Side-chain recognition between a minibinder and a bacterial S23 ribosomal protein

A phenylalanine, the last of three in a row, stood where a loop entered a helix on the target, a bacterial S23 ribosomal protein. A 71-residue minibinder laid its first helix across this ring and along the neighbouring target helices, with its second helix alongside. None of these binders was made or assayed, and all structures and binding effects were predictions.

Target sequence: MQFQEAQHVLVYEFMSNELMSEKFFFEKLDVYQKSLGFAIDLCKVASNFHYKFSRIRDQLIGAGISVPLNIAEGSGRKFEKEKRSFYKISRTSLFECIPILEICLNLNLIDKSQHKDFRGRAEEISKMLNGLIRSLNIS

Starting binder sequence: NPKKEDLIELTRILQLILEKLHKVRMREYSRAGDQGYSPAEVAQILKNARKSYREKRAKLQKLLAEARQQQ

Predicted starting complex, target first:
Amino acid sequence: MQFQEAQHVLVYEFMSNELMSEKFFFEKLDVYQKSLGFAIDLCKVASNFHYKFSRIRDQLIGAGISVPLNIAEGSGRKFEKEKRSFYKISRTSLFECIPILEICLNLNLIDKSQHKDFRGRAEEISKMLNGLIRSLNIS
Amino acid sequence: NPKKEDLIELTRILQLILEKLHKVRMREYSRAGDQGYSPAEVAQILKNARKSYREKRAKLQKLLAEARQQQ
Repeated sequence: MQFQEAQHVLVYEFMSNELMSEKFFFEKLDVYQKSLGFAIDLCKVASNFHYKFSRIRDQLIGAGISVPLNIAEGSGRKFEKEKRSFYKISRTSLFECIPILEICLNLNLIDKSQHKDFRGRAEEISKMLNGLIRSLNIS
Repeated sequence: NPKKEDLIELTRILQLILEKLHKVRMREYSRAGDQGYSPAEVAQILKNARKSYREKRAKLQKLLAEARQQQ
């Protein structure tokens, strides 16, 4: 393993070990944990893109990160309408990942196996978000 | 070196993620009383979260410095 590849592993192990380990408040939500893992794996894959694709890298990482962060933000809100607003932003960010991942596939930045994996995880998280939104008591 | 710059940029992105999560955690943990925690427990939860953030930030700063020093 090249020295810089080893450094990427250390950075990702830090991220996983530090970001995934807490199960306190919003961290207890299964949808939060799955969305955070999704975002971390997007960061790992996108970090290997050639630097000429830095804009699509940043767009993919940004959209991906917004998913768990908005779930966390919404989970802590007292008022159901505020919760819904953040969960809808999370869902929109997740939907934005879909066309970006398609572009990445067509540019050979990810392979078919990676695309299938991320697509399936996004669909699962989307279903969880829809359920979370429906569970809110808003008249 | 493109690979060196990619590692530096990724580490800076992770620093931003850590900062955003810390802000959310401080906000949400300050409301732990709404879930039955005593004021003393809330204070300890917040103290632990601040300590954890400082330690994680220091680790990322060290990783960034190491990435910049590679030849």

Each step was compared with the incumbent, the best design up to that point, and its substitutions were carried forward only if the variant displaced it.

The first step made Leu10Ile/Arg25His in the binder. Leu10 had rested against target Tyr12 and Ser47, while Arg25 lay on target Phe26 and formed a salt bridge with Glu27. The pair was expected to hurt binding severely, and no reliable complex emerged. Loss of the salt bridge may have contributed, but the two effects could not be separated.

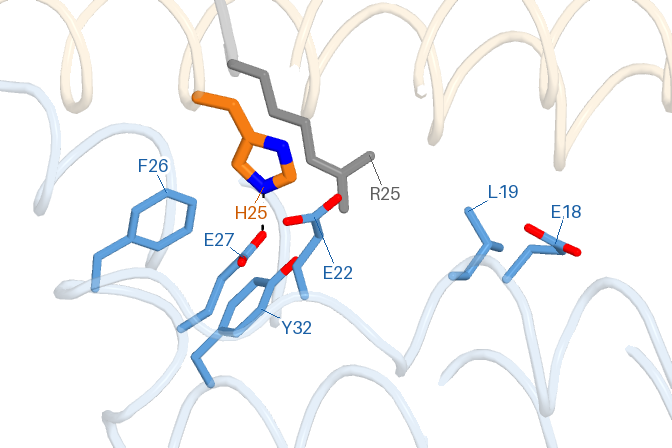
Arg25His is shown near target Glu22, Phe26 and Glu27, with the old side chain gray, the new one orange and target residues blue. Throughout, dashed lines are the polar contacts of just the one model drawn; a bond that most other predictions lack is treated as absent in the text.

Tyr29Gln/Ala32Leu altered binder residues facing the aromatic loop. Tyr29 had touched target Phe24 and Phe25 and hydrogen-bonded to Glu27, and Ala32 had also met Phe25. This was expected to hurt greatly, and the binder's placement became uncertain. Either removing a ring or crowding a close contact could have been responsible.

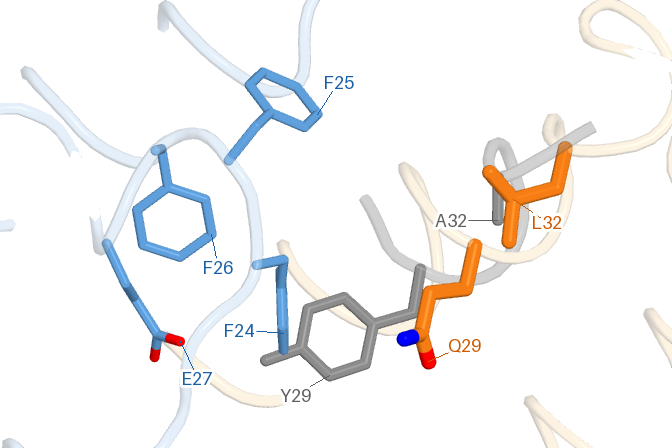
Tyr29Gln/Ala32Leu is shown with target Phe24, Phe25, Phe26 and Glu27.

Gln35Asp replaced a glutamine at the end of the binder's first helix that leaned on target Phe25. It was expected to hurt. No dependable structure resulted, but a carboxylate plausibly suited the aromatic surface less than a longer, neutral amide.

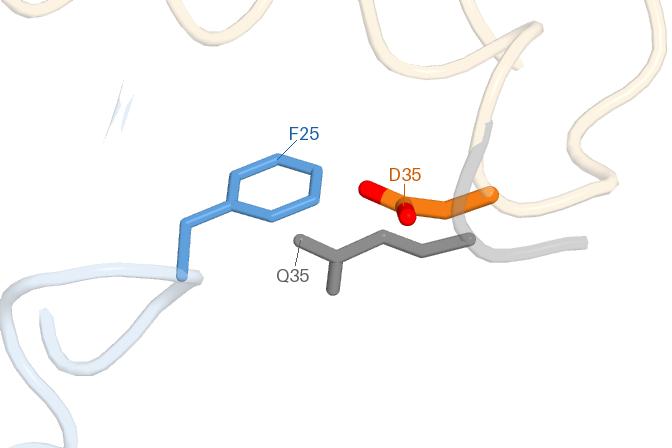
Gln35Asp is shown beside target Phe25.

Arg27Asp/Glu28Lys reversed two binder charges. Arg27 had paired with target Glu73, close to Arg77. Glu28 had touched target Phe26 and hydrogen-bonded to the Gly76 backbone, close to Glu73. The reversal was expected to hurt badly and left the pose unresolved, perhaps partly because a salt bridge gave way to repulsion.

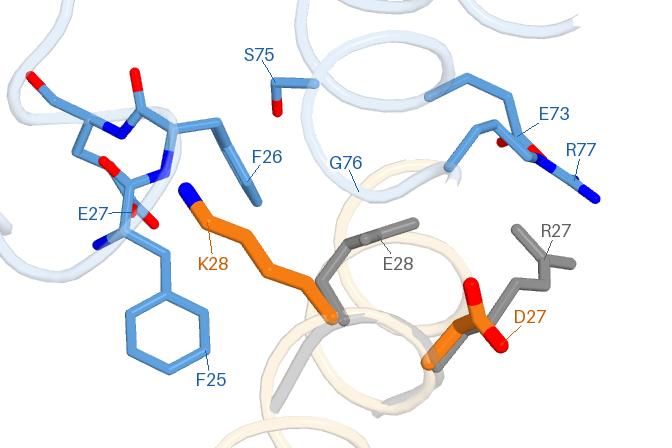
Arg27Asp/Glu28Lys is overlaid on the incumbent's pose near target Phe26, Glu73, Gly76 and Arg77.

Arg31Asn removed a binder arginine that hydrogen-bonded to the backbone of target Gly76 and lay near the like charge of Arg77. Predicted binding was essentially unchanged, and the incumbent stayed. The asparagine made no lasting contact, so the lost bond and the relieved repulsion may have cancelled.

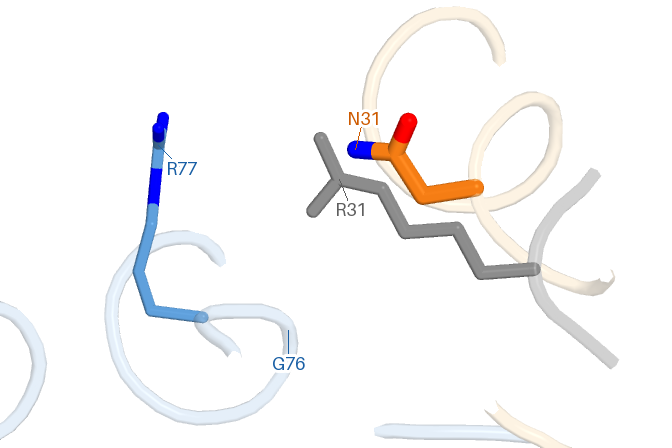
Arg31Asn is shown with target Gly76 and Arg77.

Arg31Ile exchanged the same arginine, beside target Gly76 and Arg77, for a branched hydrocarbon. It was expected to hurt substantially, and the binder could not be placed with confidence. Since asparagine had been tolerated, isoleucine itself was the likelier cause, perhaps as a poor match for this polar edge.

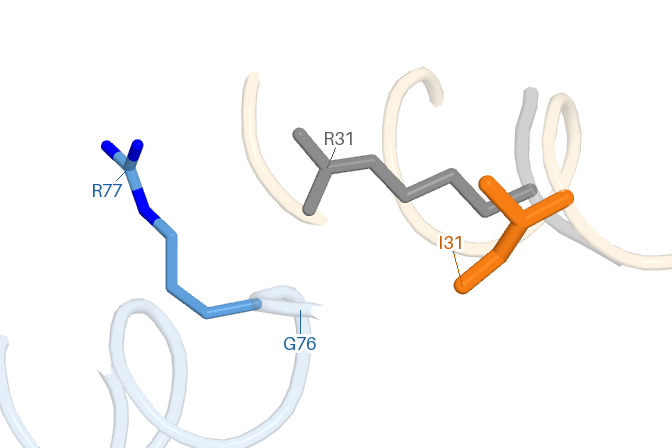
Arg31Ile is shown with target Gly76 and Arg77.

Glu28Arg changed only the binder glutamate that lay on target Phe26 and Gly76, near Glu73. It was expected to hurt severely and gave no trustworthy pose. Although Glu73 offered an opposite charge, a long cation may have crowded the site or approached target Arg77.

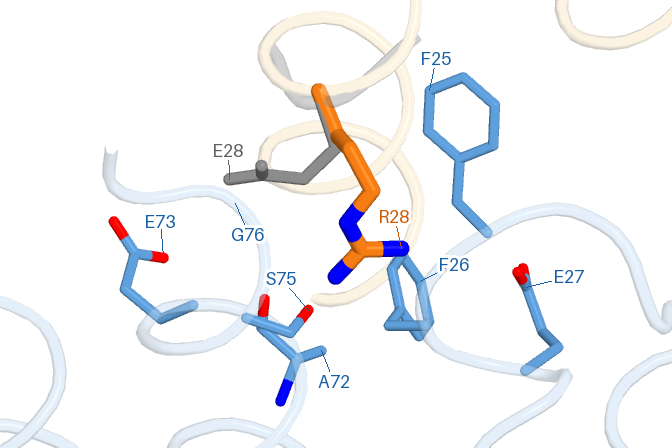
Glu28Arg is overlaid on the incumbent's pose near target Phe26, Glu73 and Gly76.

Ala32Asp put an acid where a binder methyl group had met target Phe25. The substitution was expected to hurt greatly, with no settled arrangement of the chains. Pressing a charge against the ring would probably have cost it water without providing a partner.

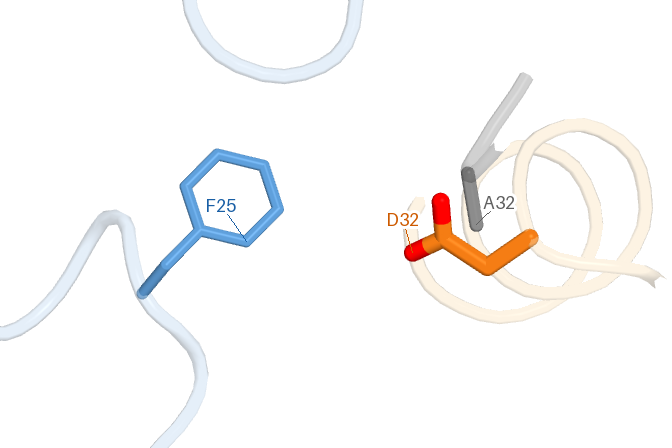
Ala32Asp is shown beside target Phe25.

In Lys3Glu/Ile13Glu, the binder's lysine had only grazed target Gln4, whereas its isoleucine had fitted against Ile61. Together they were expected to hurt badly, and the new contacts could not be established. Charging a hydrophobic contact seemed the likelier cause, though it was not isolated.

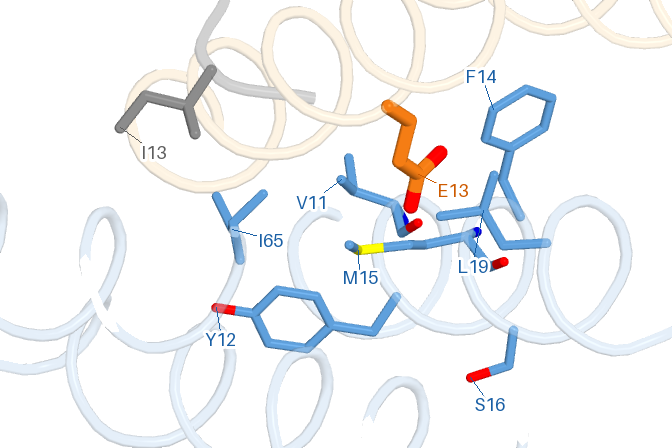
Ile13Glu is overlaid on the incumbent's pose, with target Tyr12, Met15, Leu19 and Ile65 drawn.

Lys56Thr/Gln70Val involved the binder's second helix and tail. Lys56 had lain along target Phe14 and Glu18, bonding to the latter's backbone, and Gln70 had touched target Phe3. The pair was expected to hurt, and its pose was uncertain. The shorter, branched side chains may have lacked the necessary reach.

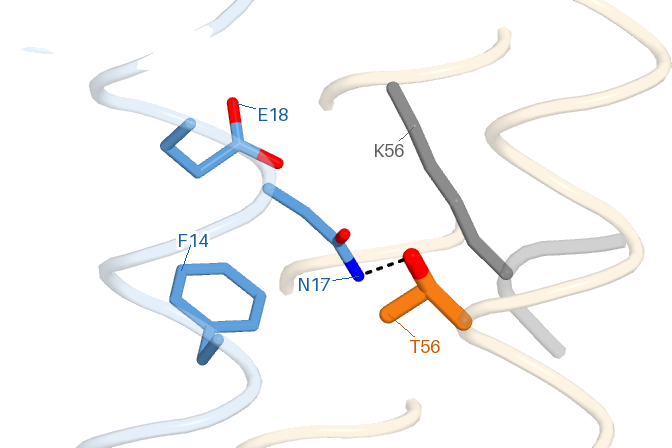
Lys56Thr is shown with target Phe14, Asn17 and Glu18.

Glu9Ala/Leu14Ala trimmed the binder's first helix, where Glu9 had sat near target Asp58 and Leu14 against Met15. This was expected to help, and the variant became the incumbent. Ala9 had no persistent contact, while Ala14 still reached Met15. Relief of repulsion between the acids, a closer fit, or both could have explained the gain.

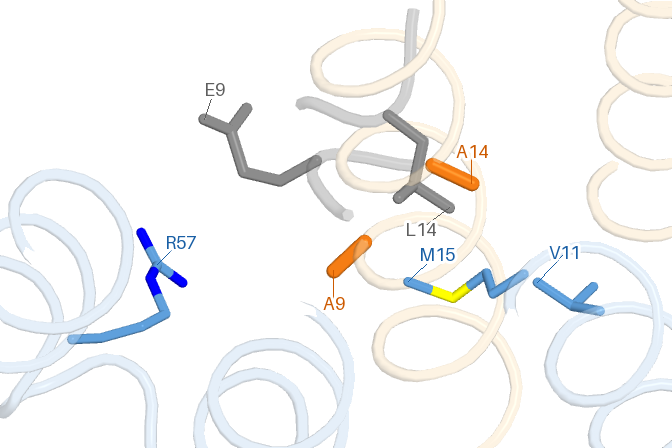
Glu9Ala/Leu14Ala is shown with target Val11, Met15 and Arg57.

Asp34Gln replaced a binder residue that scarcely met target Lys78. It was expected to make little difference and was not retained. The glutamine merely brushed target Gly76 and Lys78, suggesting a peripheral position.

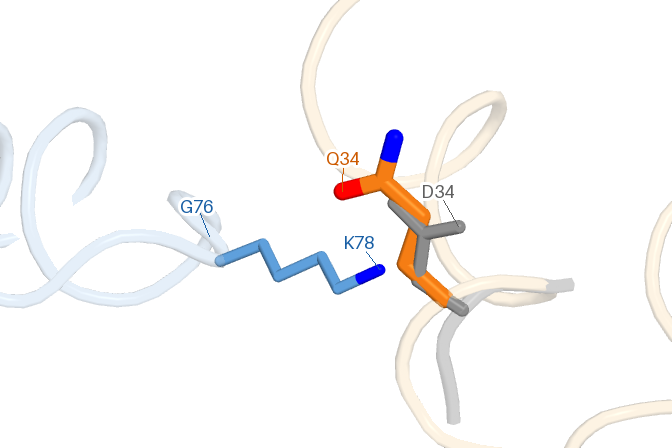
Asp34Gln is shown with target Gly76 and Lys78.

Next came Ile13Leu/Lys56Gln. In the incumbent, binder Ile13 touched target Cys43, Ser47 and Ile61. Binder Lys56, besides meeting Phe14 and Glu18, hydrogen-bonded to target Ser21 and paired with Glu22. The substitutions were expected to hurt. Leucine lost Ser47, glutamine lost Ser21 and Glu22, and binder Ser52 also released Glu22. These losses apparently outweighed a new hydrogen bond from binder Arg25 to the backbone of target Leu19.

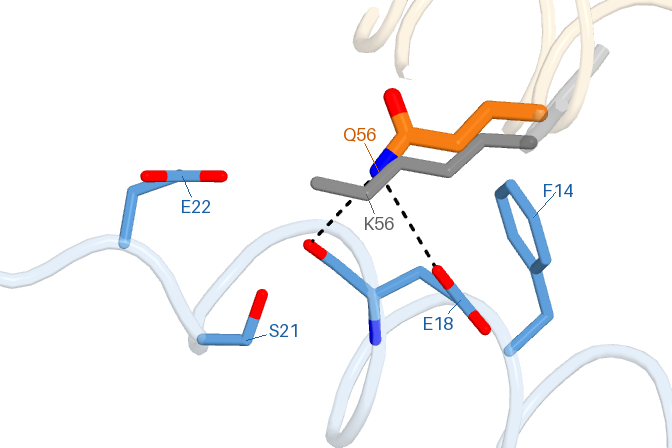
Lys56Gln is shown with target Phe14, Glu18, Ser21 and Glu22.

Leu21Tyr enlarged a residue midway along the binder's first helix that nestled against target Leu19 and Leu69. It was expected to hurt severely. No reliable pose was found, possibly because this hydrophobic site had no room for a phenol ring.

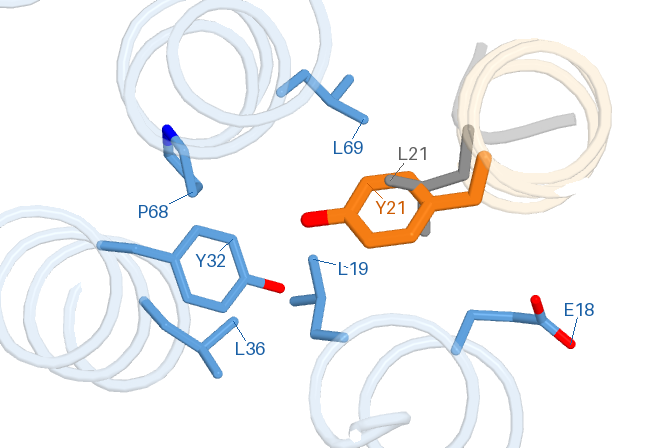
Leu21Tyr is shown among target Leu19, Tyr32, Leu36 and Leu69.

Asn1Asp/Leu21Pro changed that same leucine along with the binder's first residue, which lightly touched target Gln4. This too was expected to hurt greatly, leaving the complex undefined. Proline, which lacks a backbone amide hydrogen, probably disturbed the helix, although the aspartate's share was unknown.

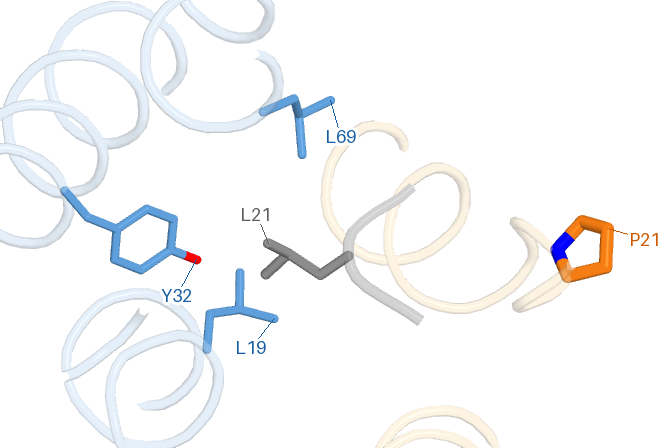
Leu21Pro is overlaid on the incumbent's pose near target Leu19, Tyr32 and Leu69.

Leu10Met replaced a binder leucine now surrounded by target Val11, Tyr12, Met15, Lys44 and Ser47. It was expected to hurt. Methionine lost Lys44 and Ser47, though binder Glu66 gained a hydrogen bond to target Gln7. Leucine's forked tip seemed better at spanning the target helices.

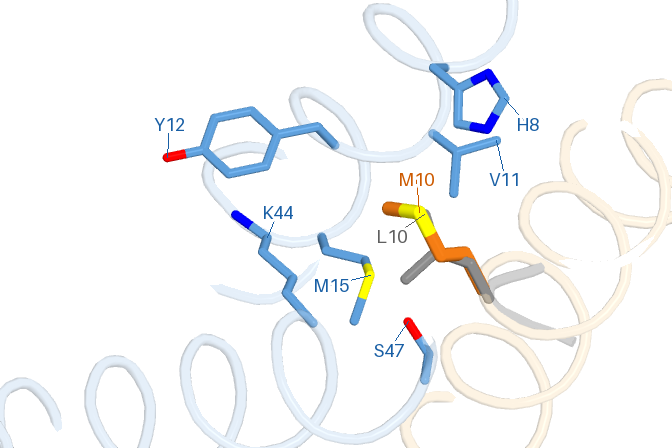
Leu10Met is shown among target Val11, Tyr12, Met15, Lys44 and Ser47.

Asp6Ser/Leu63Phe altered both binder helices. Asp6 had skimmed target His8, Ser47 and Asn48, and Leu63 had touched the target's own Leu10. Expected to help, the pair was carried forward. Ser6 hydrogen-bonded to His8, Asn48 and the Ser47 backbone, while Phe63 covered target Leu10, Val11 and Phe14. Among other shifts, binder Leu10 traded target Tyr12 for His8, and binder Tyr37 gained target Phe25. The small hydroxyl, the broad ring, or both may have improved the fit.

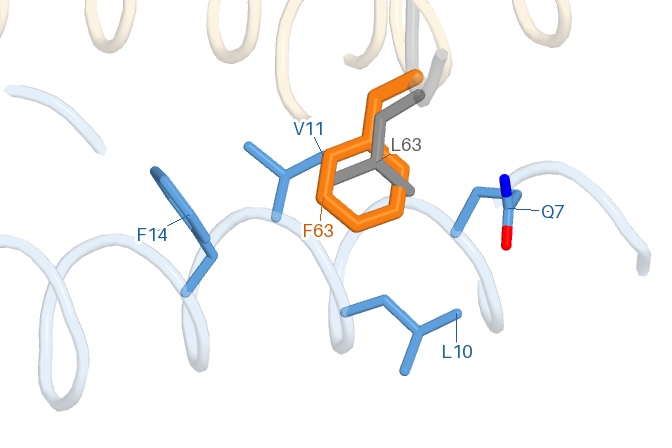
Leu63Phe is shown with target Gln7, Leu10, Val11 and Phe14.

Leu10Gln placed an amide where the binder leucine met target His8, Val11, Met15, Lys44 and Ser47. It was expected to hurt badly. Glutamine kept only Ser47, to which it hydrogen-bonded, and binder Lys3, Ser6 and Arg25 also lost contacts. The polar bond apparently could not replace the hydrophobic packing.

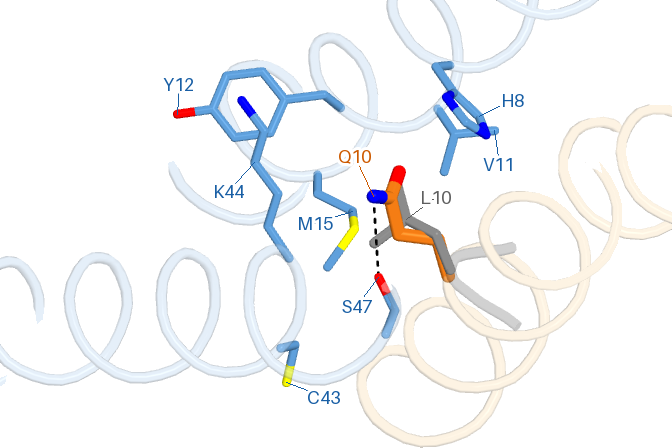
Leu10Gln is shown among target His8, Val11, Met15, Lys44 and Ser47.

Glu28Ala shortened the binder glutamate, which in this incumbent simply rested on target Phe26. It was expected to help greatly and was kept. Alanine preserved that contact, while binder Lys3, Leu10 and Leu21 gained target Glu5, Tyr12 and Phe26, respectively. Given the result with arginine, a small, neutral side chain probably let the helix settle better than a long one of either charge.

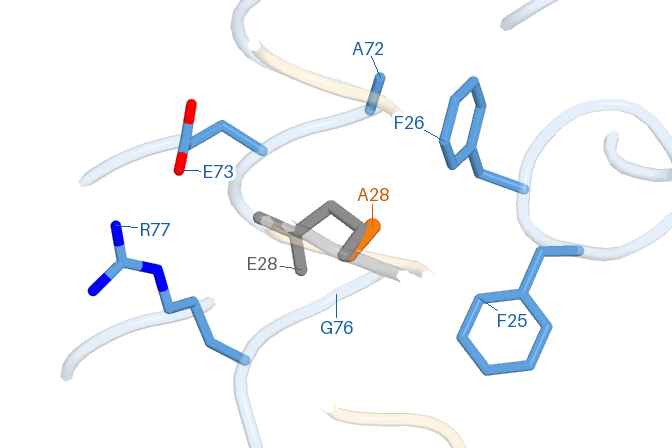
Glu28Ala is shown with target Phe25, Phe26, Glu73 and Gly76.

The best design overall thus carried Asp6Ser/Glu9Ala/Leu14Ala/Glu28Ala/Leu63Phe. Its interface was modelled with confidence, and its predicted binding was far better than that of the starting design.

Final binder sequence: NPKKESLIALTRIAQLILEKLHKVRMRAYSRAGDQGYSPAEVAQILKNARKSYREKRAKLQKFLAEARQQQ

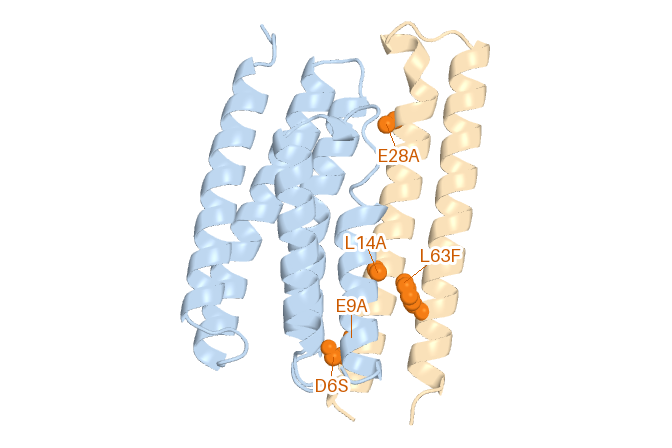
The final complex is shown with the target pale blue, the binder pale orange and the side chains that differ from the start as orange spheres.

The predictions favored a closely fitted hydrophobic stripe on the binder's first helix. Leu10 lay between target helices, Ile13 against target Ile61, and Leu21 against target Phe26 and Leu69, supported by the unvaried Ile17 and Val24. Facing the target's run of phenylalanines, they favored alanine at binder positions 28 and 32 and neutral Gln35, with Tyr29 retained. Binder Arg25, Arg27 and Lys56 supplied salt bridges to target Glu27, Glu73 and Glu22, respectively, though none was varied alone. Binder Ala9 with Ala14, and hydrogen-bonding Ser6 with aromatic Phe63, were favored as pairs.

The choices to avoid in the binder, by the same predictions, were long charged side chains at 28, aspartate at 32 or 35, isoleucine at 31, and replacements for leucine at 10 or 21. The target appeared to prefer nonpolar groups of well-matched size along the middle of the interface, with charges kept where they had partners.